The target is a thioredoxin domain-containing protein.

Target sequence: MPIITTKEPASAVAESLKAEASEAKPAYLVVYASHRNGRSWCGDCTAAEPYIEKKFGGNEHTVRVVYAGLPEEWRTKENPWRQAPFNVTNLPTLIKVSGEKKWEKLVEADVYDQKKLDGFVGGNSH

Starting minibinder sequence: GFNYYEELERFFPNASSRESDRRYDFMEALRDGRASEADIRRFLASMPPRDREAFERFLALYRAAQ

Modelled complex:
């Protein structure tokens, strides 16, 4: 499954990522700003979408997609994506989970930098 | 009513989440009476001229709606 959009609670998403992830086959999550009136309120998220779609649209890698909320929801400390284990502070954030305690991030404009994205995801674990 | 989150999205449709958070923080201070004239001038000066001009237009609408 290449791209999986989910509305499951953050706790369930965290458990799935931990259960699926290994050093040899990491699990990925991208956290976007939500849409208002059919449009993202975050320009970097809009720019990142085609890069994520191209990178994960095939069968090689799978990514989960979640939406962290409208600005009103995103700005609260209680936003589950801001809390452990995600600890997201910028949008978009692409998270690579390689083990229970190995959560790496690519953030903001870096997500639509083709070289950084390719190096972060890669064809092989490195 | 006037929703400054929604209106700022119209004025700055390509803003990063970081840029947007700075504007939202400023609007909270302004709404709560915690932004002096010096604070307003400093915030406007902190952004590129094109963004400053757009934000000034937004502020005019915000004030008119109050």
């Amino acid at each position: 499954m290449p791209i999986i959009t989910t509305k499951e609670p953050a706790s369930a998403v965290a458990e799935s990522l931990k259960a699926e992830a290994s050093e040899a086959k990491p699990a990925y999550l991208v956290v976007y700003a939500s849409h208002r009136n059919g449009r993202s309120w975050c320009g970097d998220c809009t720019a990142a979408e085609p890069y994520i779609e191209k990178k994960f649209g095939g069968n090689e890698h799978t990514v989960r997609v979640v939406y962290a909320g409208l600005p009103e929801e995103w700005r609260t400390k209680e936003n589950p994506w801001r809390q452990a284990p995600f600890n997201v502070t910028n949008l978009p954030t692409l998270i690579k989970v390689s083990g229970e305690k190995k959560w790496e991030k690519l953030v903001e404009a870096d997500v639509y930098d083709q070289k950084k994205l390719d190096g972060f995801v890669g064809g092989n674990s490195h | 009513g006037f929703n400054y989150y929604e209106e700022l999205e119209r004025f700055f449709p390509n803003a990063s989440s970081r840029e947007s958070d700075r504007r939202y923080d400023f609007m909270e201070a302004l709404r709560d009476g915690r932004a002096s004239e010096a604070d307003i001038r400093r915030f406007l000066a902190s952004m590129p001229p094109r963004d400053r001009e757009a934000f000034e237009r937004f502020l005019a609408l915000y004030r008119a709606a109050q």

All structures and binding outcomes here are computational predictions, and none has been measured.

The first step, E9Q in the binder's first helix, likely favors complex formation. The original glutamate rests against target R36 and W41 and forms a salt bridge with R36. Glutamine keeps both neighbors but trades the salt bridge for hydrogen bonds to the backbone of target R39 and S40. Its amide can donate hydrogen bonds, which a charged carboxylate cannot, and that may suit this target loop better.

Nearby, binder E6 takes over the salt bridge to R36 and binder N14 gains a hydrogen bond to R39, while binder Y5 loses contact with target R75. The E9Q design becomes the incumbent, the best design so far and the base for the next mutation.

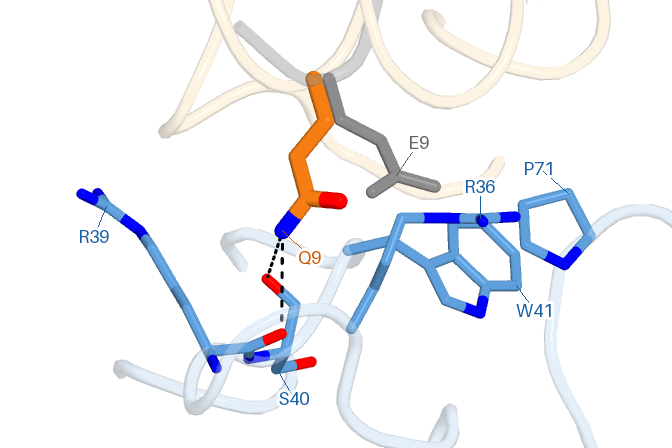
E9Q beside target R36, R39, S40, W41 and P71, with the old side chain in gray, the new one in orange and target residues in blue. Throughout, dashed lines are the polar contacts of just the one model drawn; the text follows the consensus of the predictions, so the two can differ.

The predicted outcome for D21Q, in the second helix, is a large loss against the incumbent. Aspartate makes a salt bridge and a backbone hydrogen bond with target R75. Glutamine still lies against R75 and finds a hydrogen bond to the backbone of target P71, but it has no charge to pair with the arginine. Binder E6 also lets go of target R36. The new contacts apparently cannot make up for the lost ion pairs.

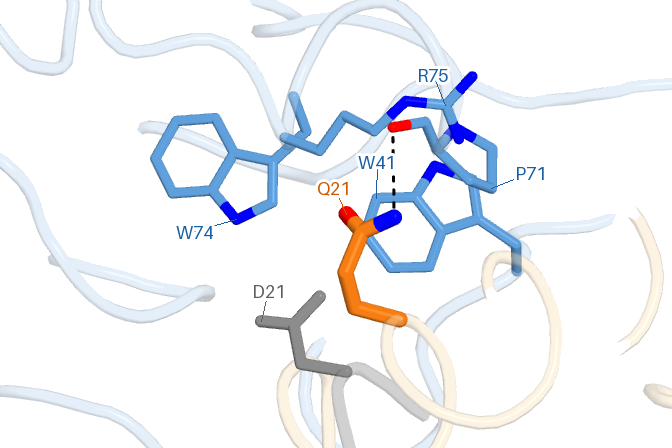
D21Q with target W41, P71, W74 and R75.

In silico, D21E should leave affinity for the target about where it is. Glutamate preserves the salt bridge to target R75, and its longer reach adds another to target R82 and a hydrogen bond to target W74. Set beside the glutamine result, this suggests that the negative charge is what counts here, while the extra contacts bring no clear benefit. The incumbent keeps D21.

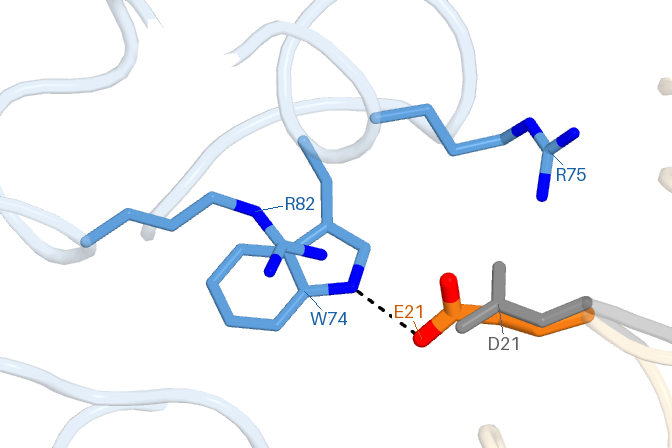
D21E with target W74, R75 and R82.

The S20L change, also in the second helix, is predicted to hurt binding badly. Serine sits against target W41, and so does leucine, while the hydrogen bond from binder N14 to target R39 disappears. A hydrophobic side chain next to a tryptophan sounds attractive, but it needs room. Leucine may simply be too bulky where the helix passes close to the ring.

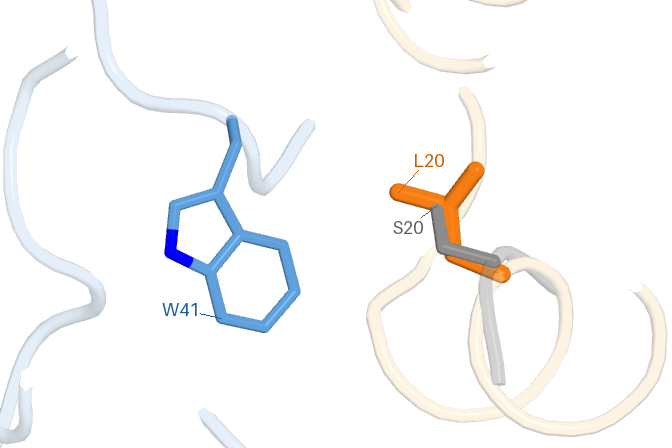
S20L next to target W41.

S20A leaves the design an about equally good binder in the model. Alanine touches target W41 just as serine does, and no other contact changes. The serine hydroxyl therefore seems dispensable, and the two mutations at this position together point to small size as the requirement. With nothing gained, S20 stays.

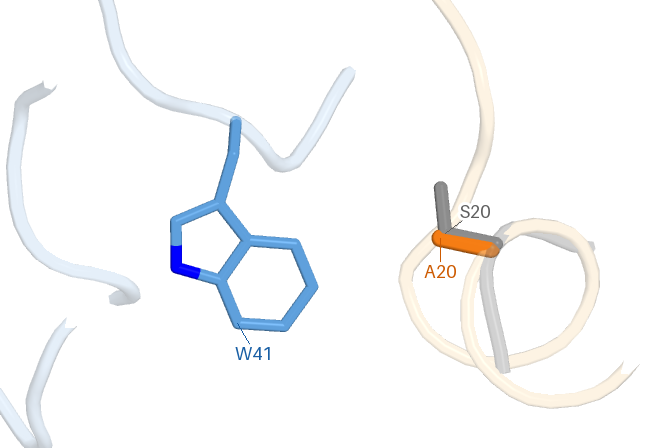
S20A next to target W41.

What P13Q is expected to do is reduce binding sharply. This proline lies in the loop between the binder's first two helices, where it has a backbone hydrogen bond with target R39. With glutamine, the binder cannot be placed reliably on the target, so there are no new contacts to read. Proline restricts the backbone, and one plausible explanation is that it holds the loop in a shape that fits.

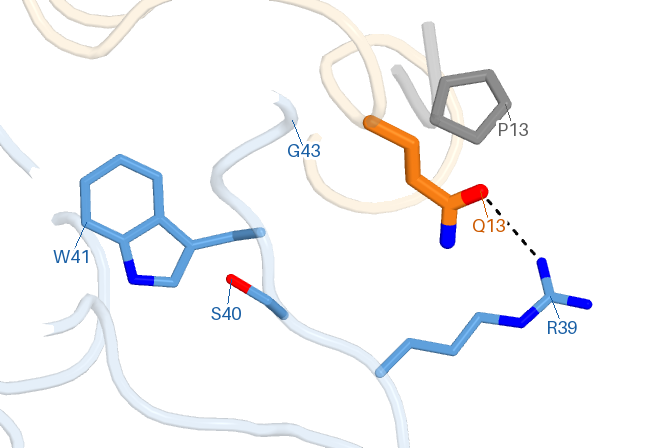
P13Q with target R39, S40, W41 and G43.

D25P, in the second helix, likely disfavors complex formation by a wide margin. Aspartate forms a salt bridge with target R75, which proline only grazes. Proline also lacks the backbone NH that a helix needs, so it may distort this one. Contacts do shift elsewhere: binder D21 gains a salt bridge to target R82, while binder E6 and N14 lose their links to target R36 and R39. This step cannot separate the cost of losing the charge from that of adding proline.

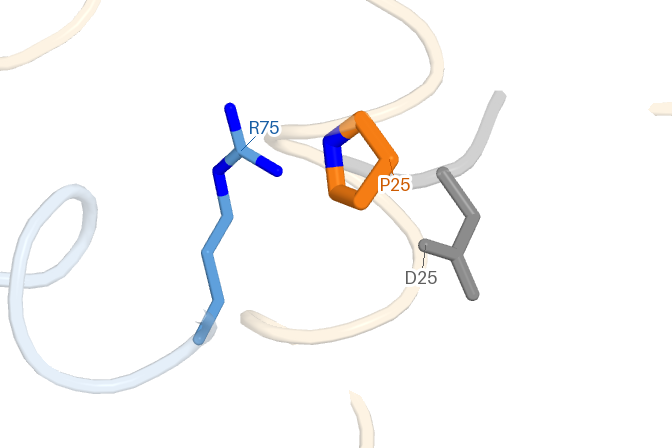
D25P next to target R75.

For the loop mutation A15H, the computed outcome against the incumbent is a large loss. Both residues make the same backbone-to-backbone hydrogen bond with target G43. Binder Q9 rearranges a little, losing its bond to the backbone of target S40 and gaining one to target R36. Histidine may be awkward to accommodate in the loop, but these modest changes do not explain so big a drop.

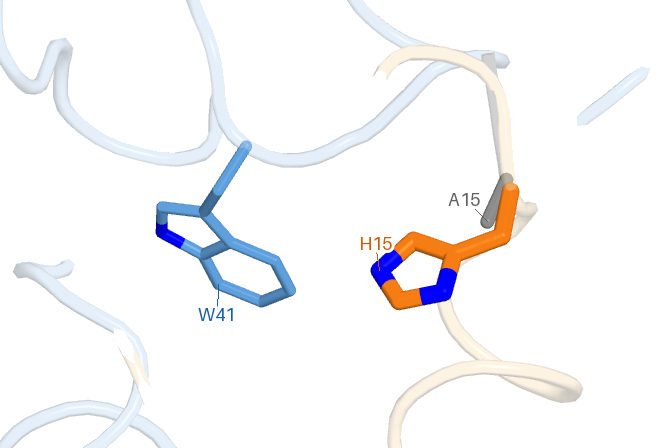
A15H next to target W41.

In silico, N14G, in the same loop, should not appreciably alter affinity. Asparagine hydrogen-bonds to target R39, whereas glycine gives up that bond and merely brushes target G43. The bond to R39 thus looks optional, which also makes its loss an unlikely explanation on its own for the S20L and D25P results. The incumbent retains N14.

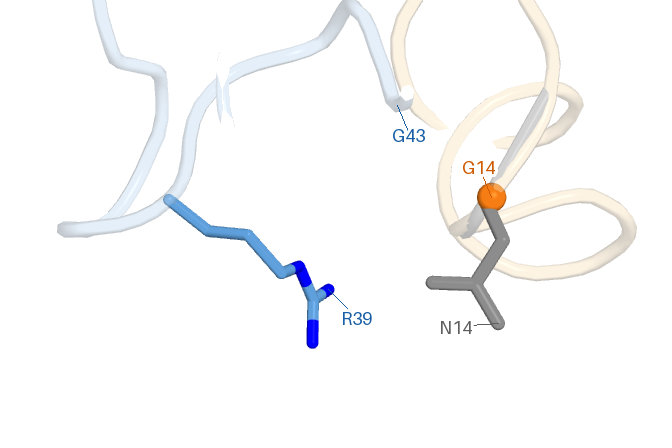
N14G with target R39 and G43.

Back in the first helix, the Q9D change is predicted to hurt binding. Aspartate still touches target W41, but it loses glutamine's contact with target R36 and the hydrogen bonds to the backbone of R39 and S40. The salt bridge from binder E6 to R36 goes too. Both acidic residues tried here fare worse than glutamine, which supports the idea that this site prefers a hydrogen-bond donor long enough to reach the loop.

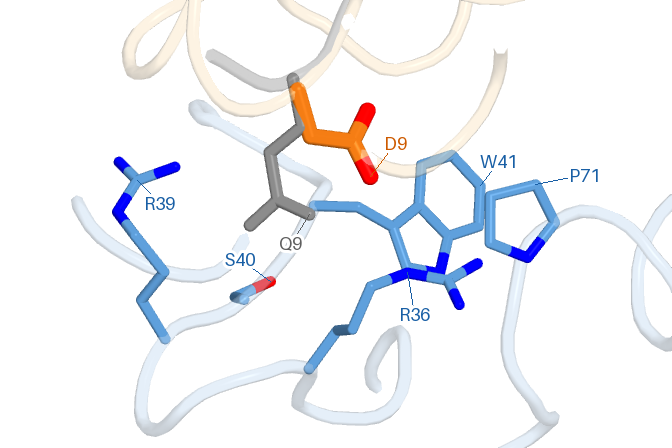
Q9D with target R36, R39, S40, W41 and P71.

D21W leaves the design a much weaker binder, according to the prediction. It replaces the aspartate that pairs with target R75 with a large, uncharged ring system, and no trustworthy arrangement of the complex emerges. Lost charge and crowding are both reasonable suspects, though neither can be checked against new contacts.

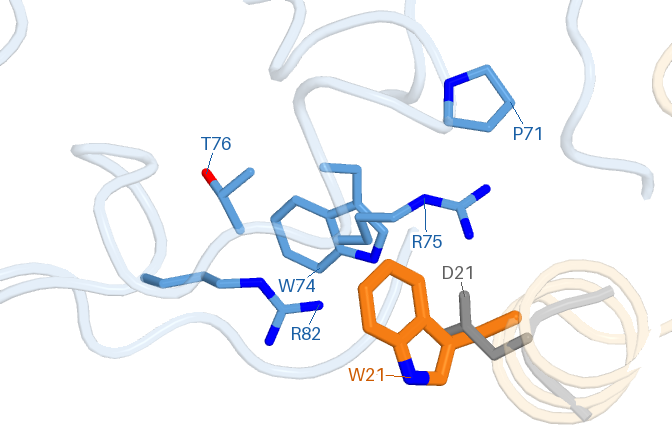
D21W with target P71, W74, R75, T76 and R82.

What D21M does in the model is reduce binding. Methionine lies against target W41, P71, W74 and R75, but it cannot form aspartate's salt bridge. Binder Y24 also loses its contact with R75, and binder E6 its salt bridge to target R36. Flexible hydrophobic packing may explain why the setback is smaller than with glutamine or tryptophan. Still, the only replacement that matches aspartate is the other acid, and the incumbent keeps D21.

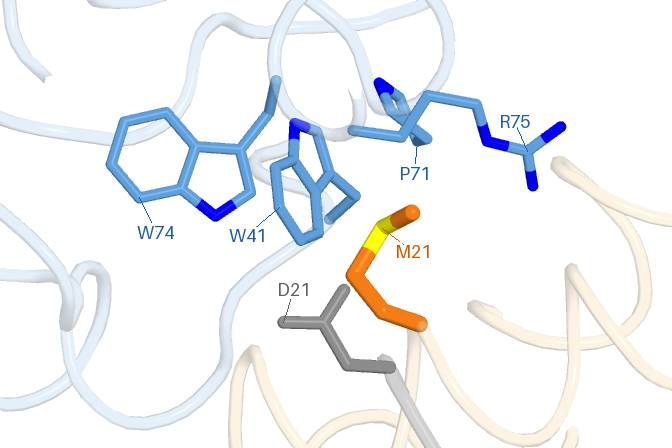
D21M with target W41, P71, W74 and R75.

S17F, near the start of the second helix, likely favors complex formation, and strongly. Serine touches target W41 and C42 and hydrogen-bonds to the backbone of target L91. Phenylalanine gives up that bond but nestles among target W41, C42, W74, N90, L91 and E108, and adds a backbone hydrogen bond with target D44. The ring appears to fill a largely hydrophobic pocket that serine leaves mostly empty.

Elsewhere, binder N3, Y5 and R18 gain contacts with target E72, R75 and E108, respectively. Binder E6 loses its salt bridge to target R36, and binder D21 its backbone hydrogen bond with R75. The design carrying both E9Q and S17F becomes the incumbent.

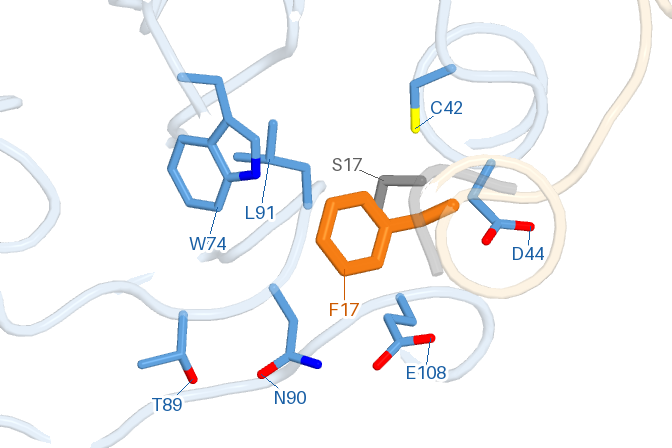
S17F with target C42, D44, W74, T89, N90, L91 and E108.

With this new incumbent as the point of comparison, the predicted outcome for Y4I is a large loss. This tyrosine in the first helix has no consistent contact with the target, yet the isoleucine variant yields no dependable binding geometry. Interface contacts do not explain the result. The tyrosine might support the binder's own fold, or help position its neighbor Y5, which does touch the target.

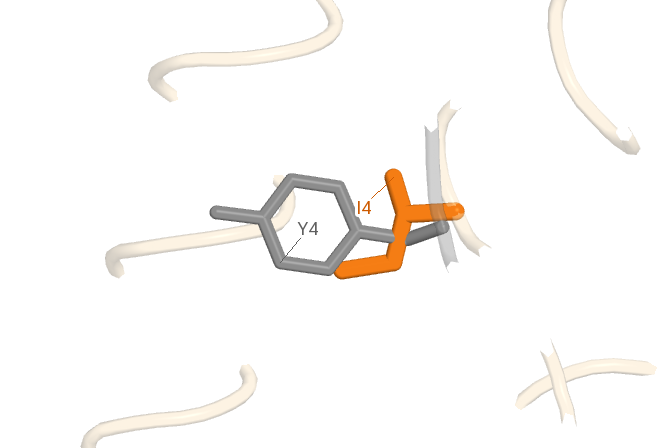
Y4I in the binder's first helix, with no target residue close enough to be drawn.

In silico, I40V should make little difference to affinity. The position is in the binder's third helix, and neither residue makes lasting contact with the target. Valine is branched and hydrophobic like isoleucine, only one carbon smaller, so the fold probably absorbs the change. The mutation is not carried forward.

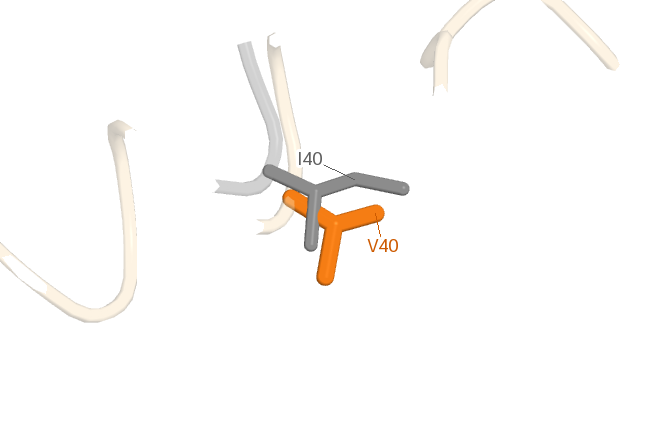
I40V in the binder's third helix, with no target residue in range.

The E53R change, in the fourth helix, is expected to hurt binding severely. The glutamate does not engage the target in any sustained way, and with arginine the model fails to settle on a convincing complex. Reversing the charge could upset interactions within the binder, or make it less suited to a target site rich in arginine. The contacts offer no evidence for either explanation.

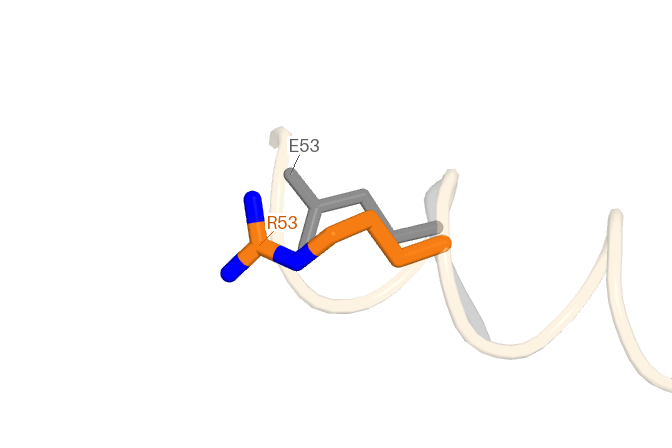
E53R, with the variant laid onto the earlier design's pose and no target residue near enough to show.

P48S leaves the design about as good a predicted binder as the incumbent. The position lies in the loop between the third and fourth helices, where neither proline nor serine holds on to the target. The contrast with P13Q suggests that the value of a loop proline depends on its location, since P13 sits right at the interface. The incumbent is unchanged.

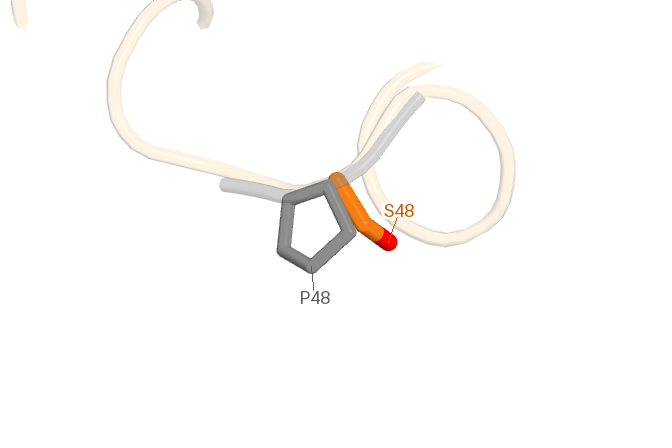
P48S in a binder loop, with no target residue close enough to appear.

What F17D is predicted to do is reduce binding. Aspartate keeps contact with target W41 and L91, and it forms hydrogen bonds to target W74 and the backbone of L91. It gives up the ring's packing against target C42, W74, N90 and E108, however, and binder Y24 slips away from W41. As with serine, a small polar residue finds partners here, but those bonds seem to be worth less than filling the pocket. F17 stays.

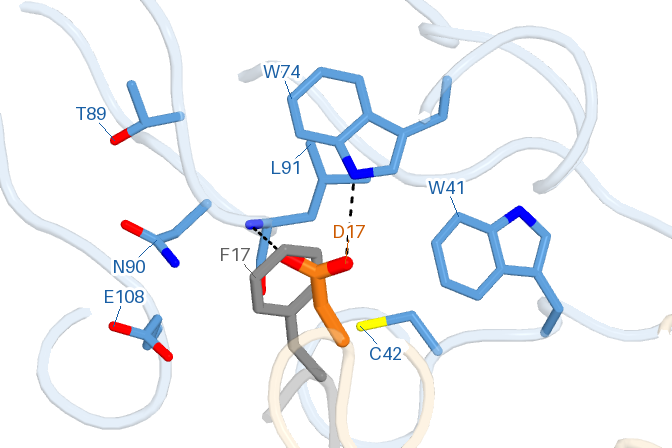
F17D with target W41, C42, W74, T89, N90, L91 and E108.

The best design overall carries E9Q and S17F. It is predicted to bind far better than the starting design, and its interface is modelled with confidence.

Final sequence: GFNYYEELQRFFPNASFRESDRRYDFMEALRDGRASEADIRRFLASMPPRDREAFERFLALYRAAQ

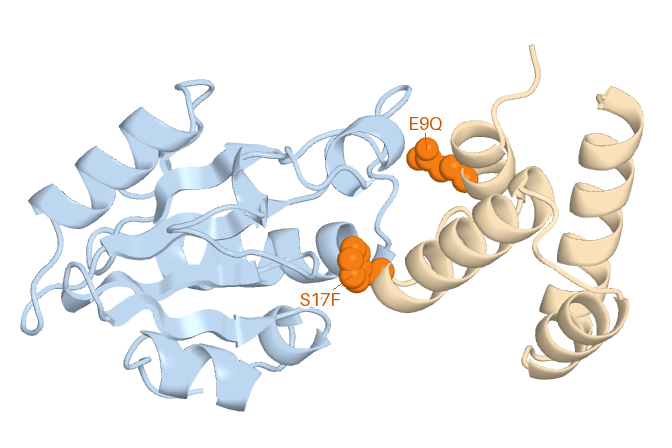
The whole final complex, with the target in pale blue, the binder in pale orange and the side chains that differ from the start, Q9 and F17, as orange spheres.

Against this target, the predictions favor an aromatic anchor at binder position 17, where phenylalanine fits among target W41, C42, W74 and L91 and outperforms both serine and aspartate. At position 9 they favor glutamine over either acid, probably because its amide can bond to the backbone of target R39 and S40.

They also favor negative charge around target R75, which forms salt bridges with binder D21, D25 and E28. Either aspartate or glutamate serves at position 21. Position 20, against target W41, does best with a small residue such as serine or alanine, and the binder's interface loop is better off keeping P13 and A15, although N14 can give way to glycine. Binder Y5 and Y24 add packing against target P71 and R75, and binder R18 pairs with target E108, but these positions, like E28, have not been tested by mutation.

The changes to avoid, going by the predictions, are removing the charge at 21, adding bulk at 15 or 20, and putting proline into the second helix at 25. Residues that do not touch the target also call for care: I40V and P48S are tolerated, but Y4I and E53R each cause a large loss in predicted binding.